A binder for this site had to cover a broad hydrophobic surface, formed largely by strands, while accommodating the polar side chains and loop backbone around it. The target was the outer-membrane lipoprotein carrier protein of an unclassified Oleiphilus.

Target sequence: MYRFIFFSVLSLFTCSVYSAPETQGSALDELVESLNRIKTLSATFVQYSVDQRGARIQESKGELKADRAGKFFWRTYEPLEQIVISDGKEVTVYDPDLEQATIQAVGSQVQTTPAILFSGDTQKIGQLFEVEMAWFEPSIRQFTLKPKSEESLFEGLKLRFSGSNVSELRITDALGQESTMSFIQSQVNLELPSNTFTPELPEGTDIIRDVQIPGS

Starting design, a helical minibinder of 65 residues: RRRRRRRRERNEALVYVVKYMYHVFGDDDNVILGVLVFAPFYPIIERLFDNDDDDLVSLFFRRLR

The two are predicted to dock like this:
Amino acid sequence: MYRFIFFSVLSLFTCSVYSAPETQGSALDELVESLNRIKTLSATFVQYSVDQRGARIQESKGELKADRAGKFFWRTYEPLEQIVISDGKEVTVYDPDLEQATIQAVGSQVQTTPAILFSGDTQKIGQLFEVEMAWFEPSIRQFTLKPKSEESLFEGLKLRFSGSNVSELRITDALGQESTMSFIQSQVNLELPSNTFTPELPEGTDIIRDVQIPGS
Amino acid sequence: RRRRRRRRERNEALVYVVKYMYHVFGDDDNVILGVLVFAPFYPIIERLFDNDDDDLVSLFFRRLR
Repeated sequence: MYRFIFFSVLSLFTCSVYSAPETQGSALDELVESLNRIKTLSATFVQYSVDQRGARIQESKGELKADRAGKFFWRTYEPLEQIVISDGKEVTVYDPDLEQATIQAVGSQVQTTPAILFSGDTQKIGQLFEVEMAWFEPSIRQFTLKPKSEESLFEGLKLRFSGSNVSELRITDALGQESTMSFIQSQVNLELPSNTFTPELPEGTDIIRDVQIPGS
Repeated sequence: RRRRRRRRERNEALVYVVKYMYHVFGDDDNVILGVLVFAPFYPIIERLFDNDDDDLVSLFFRRLR
């Protein structure tokens, strides 16, 4: 009796500690629905990266703001301040220490790059990724996205939601490094000021618009 | 002067990663996912250019193109 009861309790305990990932179809629908609820996103973050051996190689802190119109604001405070802003038409990478901003249209043609190279990785989320979902706690869902293309810039992405808020992002890049971004505070659907996605550059900032691929 | 040139090249690489994000996700159901995928490329780009390794930079950008 006691040993049978003990094994039964242990089995129930182990079964309730984890849940199996959902299959791709249902998990994909959940991911799309969860992302569709986000009209605006505002968060602060702490990020660190580790190499293939698990040694810590980088840390940063900053903030991220985005909306569904494709506008975003990304600011790193430490170790060096940098700001990346896009209004959906242009991207501005502002480096205050260099007193320099690099600006380019994001919807421009890719005349030097055949469209076939990009079309292999475009389209809807389900065409790009295999998606799984698991519950870690009653209000915490984790989506695992694995790129279908061998040409992807990353090997895997884990996105964690706490309720409706994004709480963690983890990526394993194609170079074998792992980056974890923890959102200290994540708020969705706050109204963002109209100038949130407009770069405000100090006078004397050097503007670069003739962008070239590094190392070319 | 090499650190300055390397930071300029890094900043130009970030522009290309943003353009890649819009190309892949800009017409899809969820541009928010595109922004979230962009966020982790920042430390990758920083790492590439802090190592001053032109072979790794070339390999990384071969995948973008």

All structures and binding effects described here were computed predictions, not laboratory measurements. Each step changed the incumbent, the best binder design so far.

## Step 1: positions 28 and 44

The changes were aspartate 28 to tyrosine and isoleucine 44 to histidine. Asp28 had grazed the target's Lys124, and Ile44 had rested on its Asp173. The variant seemed, in prediction, to bind less strongly than the incumbent and was dropped. Tyr28 lay against target Lys124 and His44 hydrogen-bonded to target Asp173, gains that did not explain the decline.

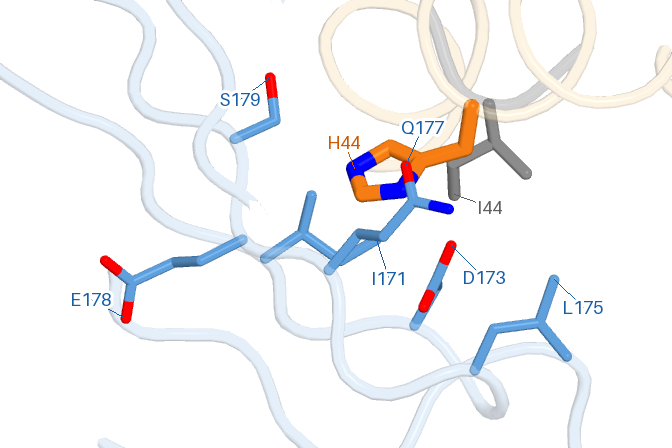
Isoleucine 44 (gray) to histidine (orange), with target residues including Asp173 and Gln177 in blue. Dashes in these pictures mark polar contacts in a single prediction; the text follows the consensus of the predictions, so the two can differ.

## Step 2: positions 4, 16 and 28

Arginine 4 went to histidine, tyrosine 16 to phenylalanine and aspartate 28 to glutamate. On the target, the originals had touched Leu98, Val211 through Ile213 and, faintly, Lys124, respectively. Under these changes, predicted affinity held steady, and the incumbent stayed. Phe16 retained only target Ile213, suggesting that the tyrosine's other contacts mattered little.

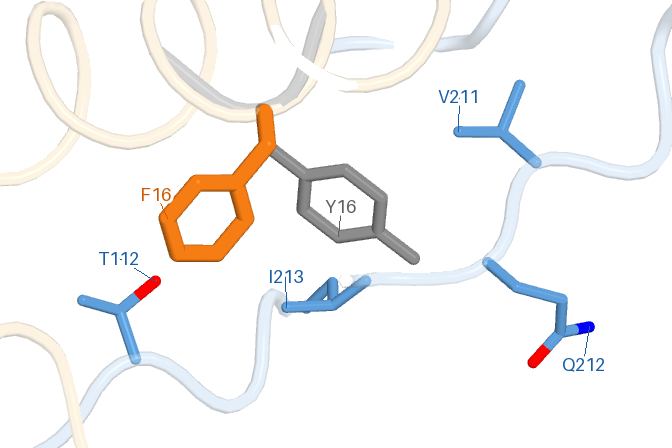
Tyrosine 16 to phenylalanine, with target Val211, Gln212 and Ile213.

## Step 3: positions 47 and 57

Arginine 47, against target Gln177, was changed to valine, and valine 57, brushing target Pro214, to leucine. Introducing the pair gave no shift in modelled binding, and neither was kept. Val47 met target Gln58, perhaps an even trade, while Leu57 had no lasting partner.

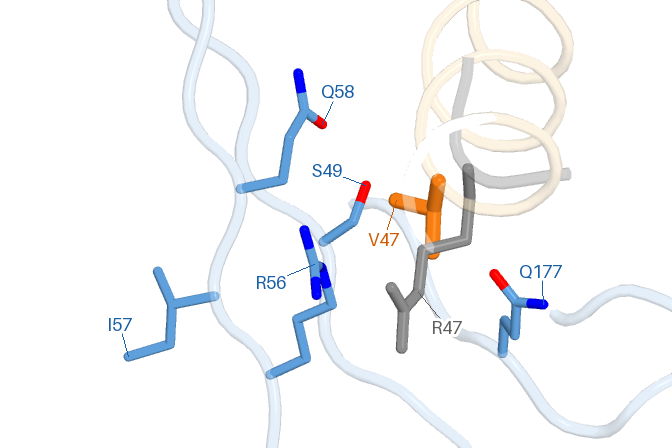
Arginine 47 to valine, with target Gln58 and Gln177.

## Step 4: position 64

Leucine 64, in the binder's tail against target Leu153, was changed to glycine. This variant was predicted to bind more strongly and became the incumbent. Gly64 only grazed target Glu151, but binder Tyr20 gained contact with target Thr113 and Leu117. A smaller, more flexible tail may have let that target loop settle against the first helix.

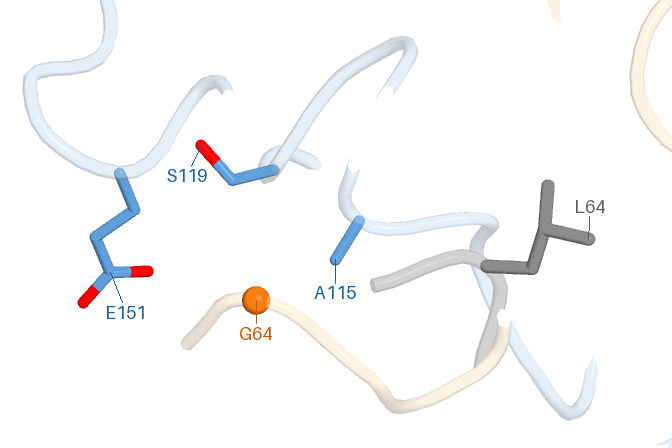
Leucine 64 to glycine, the old binder overlaid on the new pose, with target Ala115, Ser119 and Glu151.

## Step 5: positions 23, 47 and 60

Histidine 23 went to lysine, arginine 47 to threonine and phenylalanine 60 to leucine. The originals had hydrogen-bonded to target Gln123, Gln177 and Ala115, respectively, His23 and Phe60 through their backbones. Computed affinity went down, and the incumbent stood. The binder shifted, Leu60 met target Leu153, and Lys23 and Thr47 scarcely reached the target. Binder Tyr20 lost target Thr113, Pro114 and Leu117, a plausible cost not traceable to one change.

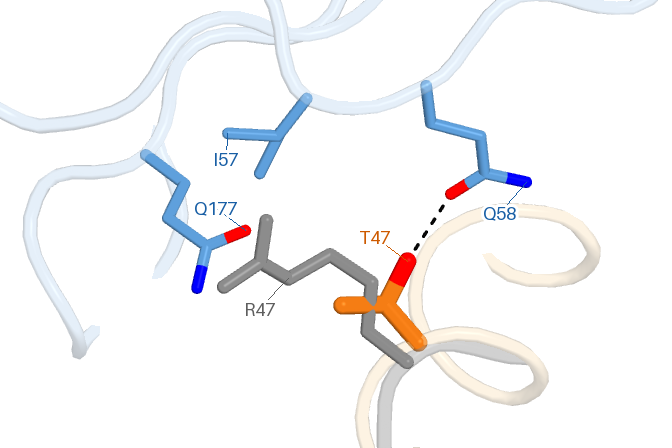
Arginine 47 to threonine, with target Ile57, Gln58 and Gln177.

## Step 6: positions 12, 19 and 60

The changes were glutamate 12 to histidine, lysine 19 to valine and phenylalanine 60 to glutamate, replacing residues that lay on target Val211, Gln104 and Ile116, respectively. Introducing them brought a large decline in predicted binding, and they were discarded. His12 and Val19 found new partners, but Glu60 had none, and binder Tyr20 again lost loop contacts. A carboxylate probably suited the ring's nonpolar site poorly, although it was not tested alone.

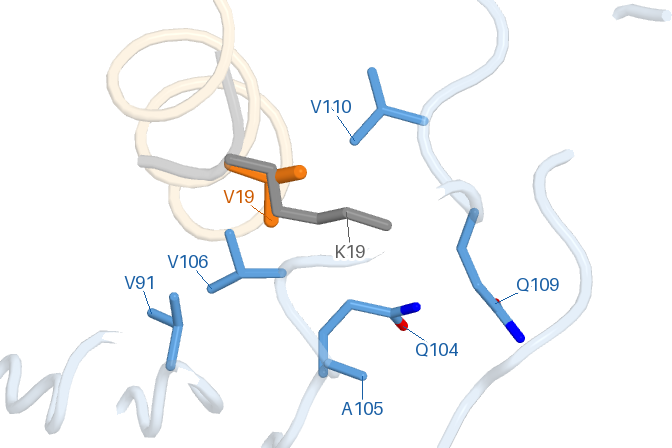
Lysine 19 to valine, with target Gln104, Val106 and Val110.

## Step 7: positions 11 and 15

Asparagine 11 went to serine and valine 15 to aspartate. Both had touched target Val93, and Asn11 had hydrogen-bonded to target Gln82. The modelled variant seemed to bind far less strongly than the incumbent and was rejected. It could not be placed reliably, so its contacts were unknown; burying a charge against the target's strands was one possible cause.

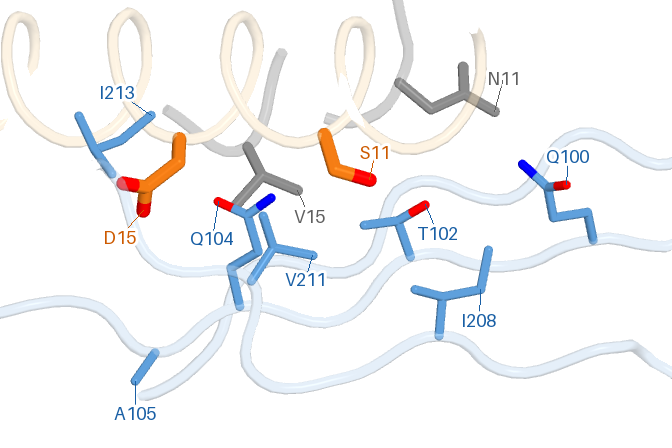
Valine 15 to aspartate and asparagine 11 to serine, with target Gln100, Thr102 and Gln104.

## Step 8: positions 20, 28 and 46

Tyrosine 20 went to proline, aspartate 28 to glutamate and glutamate 46 to aspartate. Tyr20 had lain against target Thr113, Pro114, Leu117 and Phe118, while the others made little or no contact. Under these changes, predicted affinity fell sharply, and the incumbent remained. No dependable binding arrangement emerged. Proline removed the aromatic ring and probably disrupted the first helix.

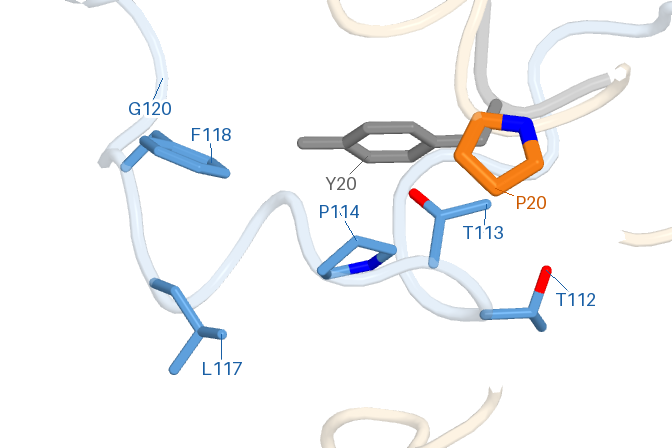
Tyrosine 20 to proline, with target Thr113, Pro114, Leu117 and Phe118.

## Step 9: positions 16 and 31

Tyrosine 16 was changed to glutamate and valine 31 to glycine. Tyr16 had hydrogen-bonded to the target's Thr112 backbone and touched its Pro114 and Ile213; Val31 had rested on target Gly70. The result was an improvement in computed binding, and both changes were carried forward. Glu16 hydrogen-bonded to the target backbone at Gln111 and Thr112, and Gly31 formed a backbone hydrogen bond with target Arg68. Either could have helped, with glycine perhaps allowing a closer approach.

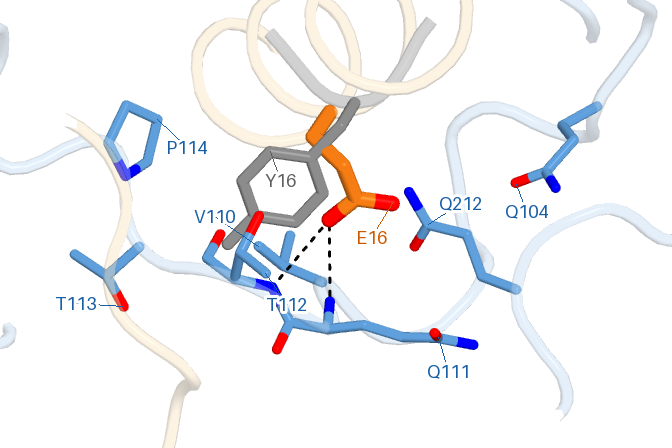
Tyrosine 16 to glutamate, with target Gln111, Thr112 and Pro114.

## Step 10: positions 11 and 31

Asparagine 11, hydrogen-bonded to target Gln82 and Asp95, went to glutamine, and glycine 31, bonded to target Arg68, to threonine. The variant was predicted to bind less strongly and was set aside. Gln11 bonded instead to target Gln100 and Thr102, while Thr31 touched target Gly70 without the backbone bond. Added bulk at either position may have unseated the second helix, whose Phe38 lost target Phe72 and Trp74.

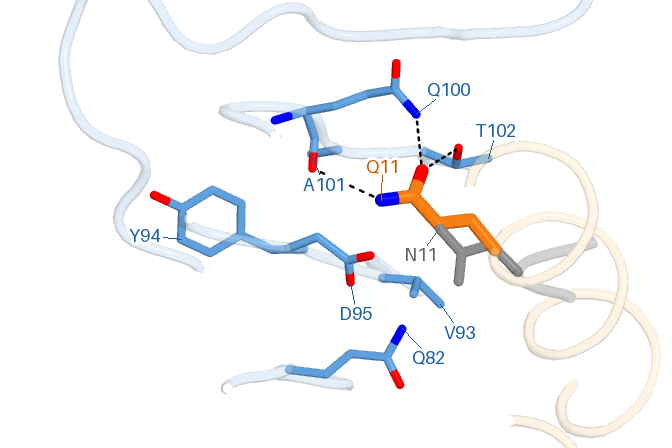
Asparagine 11 to glutamine, with target Gln82, Asp95, Gln100 and Thr102.

## Step 11: positions 8 and 16

Arginine 8, against target Ile208, went to asparagine, and glutamate 16, bonded to target Gln111 and Thr112, to glutamine. Modelled affinity held steady, leaving the incumbent in place. Asn8 hydrogen-bonded to target Gln100, and Gln16 preserved the glutamate's bonds, suggesting that hydrogen bonding mattered more there than negative charge.

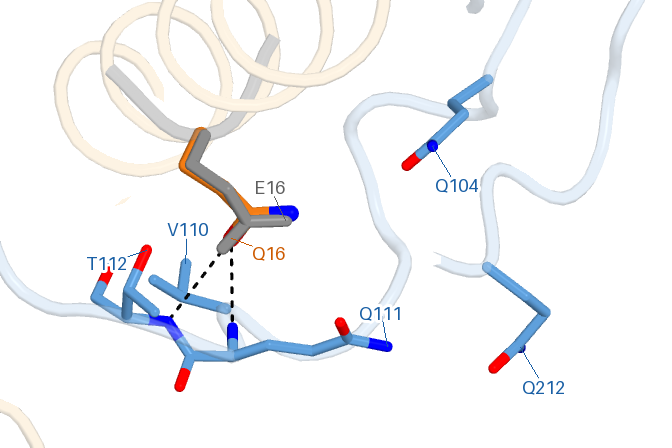
Glutamate 16 to glutamine, with target Gln111 and Thr112.

## Step 12: positions 16 and 28

Glutamate 16, bonded to that same target loop, was changed to lysine, and aspartate 28, grazing target Lys124, to methionine. Introducing them produced a decline in predicted binding, and neither was retained. The binder shifted, Met28 made only slight contact, and Lys16 had no stable partner, probably because its side chain could not accept hydrogen bonds.

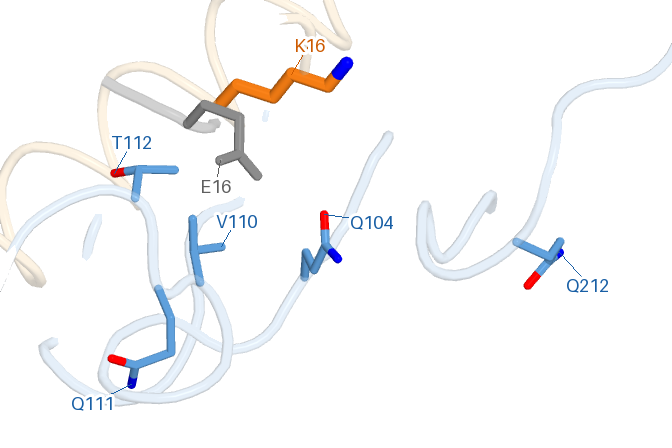
Glutamate 16 to lysine, with target Gln111 and Thr112.

## Step 13: positions 10, 33 and 40

Arginine 10 went to phenylalanine, leucine 33 to methionine and proline 40 to threonine. Arg10 had lacked a steady partner, Leu33 had touched target Leu35 and Ile125, and Pro40 target Leu157, Leu169 and Ile171. The variant seemed, in prediction, to bind more strongly and became the incumbent. The new side chains added little contact, but binder Asp29 gained a salt bridge with target Arg68. Removing proline may have relaxed the second helix, though no change was isolated.

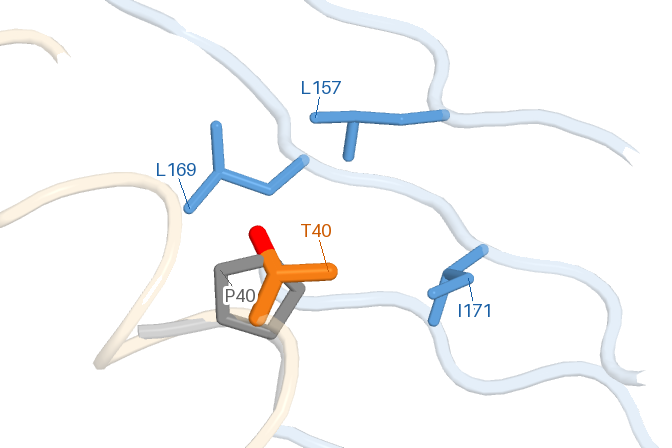
Proline 40 to threonine, with target Leu157, Leu169 and Ile171.

## Step 14: position 28

Aspartate 28, a loop residue without lasting target contact, was changed to serine. Computed affinity stayed level, and aspartate was retained. Ser28 likewise lay clear of the target, which probably explained the indifference.

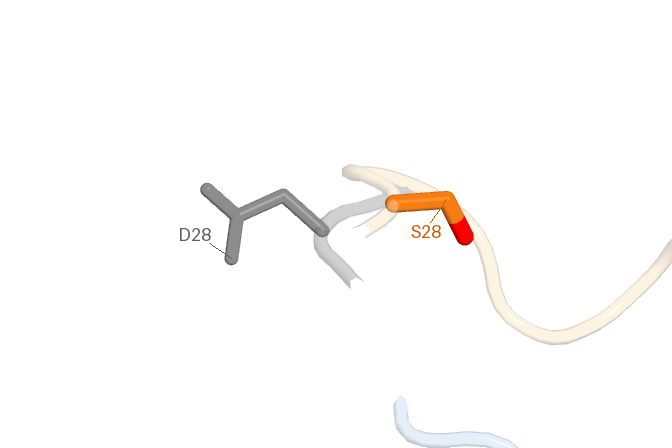
Aspartate 28 to serine, with no target residue near enough to draw.

## Step 15: position 40

Threonine 40, against target Leu157 and Ile171, was changed to tryptophan. This gave no shift in predicted binding, and threonine stayed. Trp40 spread across both target strands and hydrogen-bonded to their backbone at Lys158 and Arg170. Losses elsewhere, including binder Asp29's salt bridge, may have offset those gains.

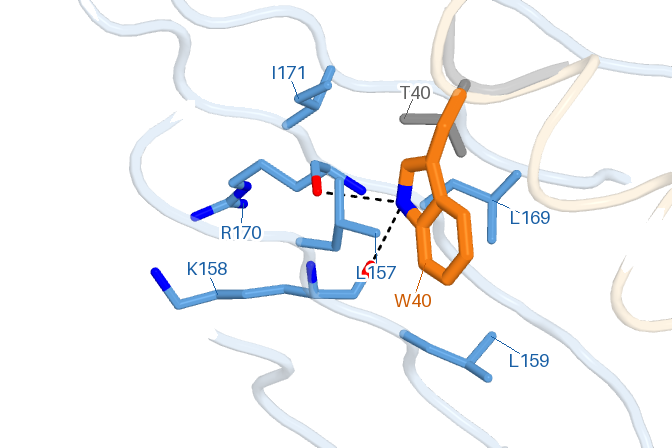
Threonine 40 to tryptophan, with target Leu157 through Leu159 and Leu169 through Ile171.

## The resulting design

The best design came from step 13 and was predicted to bind far better than the start. It carried Phe10, Glu16, Gly31, Met33, Thr40 and Gly64.

Final sequence: RRRRRRRREFNEALVEVVKYMYHVFGDDDNGIMGVLVFATFYPIIERLFDNDDDDLVSLFFRRGR

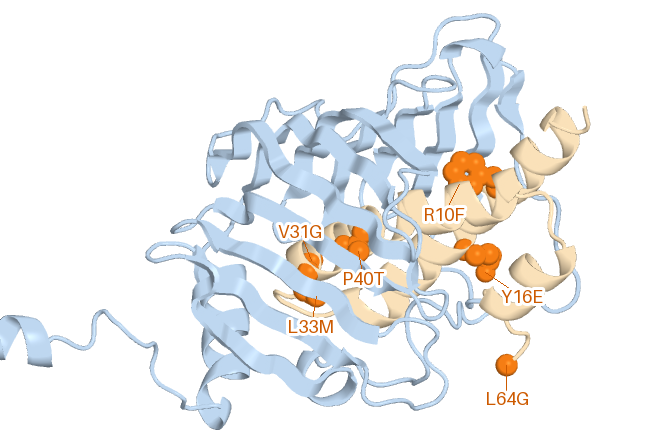
The final complex, with the target pale blue, the binder pale orange and side chains differing from the start as orange spheres.

The predictions favored a hydrophobic center bordered by hydrogen bonds. Binder Val18, Met21, Val35 and Phe38 covered target Phe72, while binder Leu36 and Phe41 met target Leu169 and Ile171. Aromatic binder residues Tyr20 and Phe60 held the target loop from Thr113 to Phe118. Around this center, the favored binders had asparagine at 11, a nonpolar residue at 15, a hydrogen-bond acceptor such as glutamate or glutamine at 16, and glycine at 31 and 64. Position 40 accepted threonine or tryptophan, so more contact alone was no advantage.

The predictions disfavored designs with proline at 20, acidic residues at 15 or 60, or lysine at 16, although each came with other changes. Of the retained changes, only glycine 64 was shown to improve predicted binding by itself.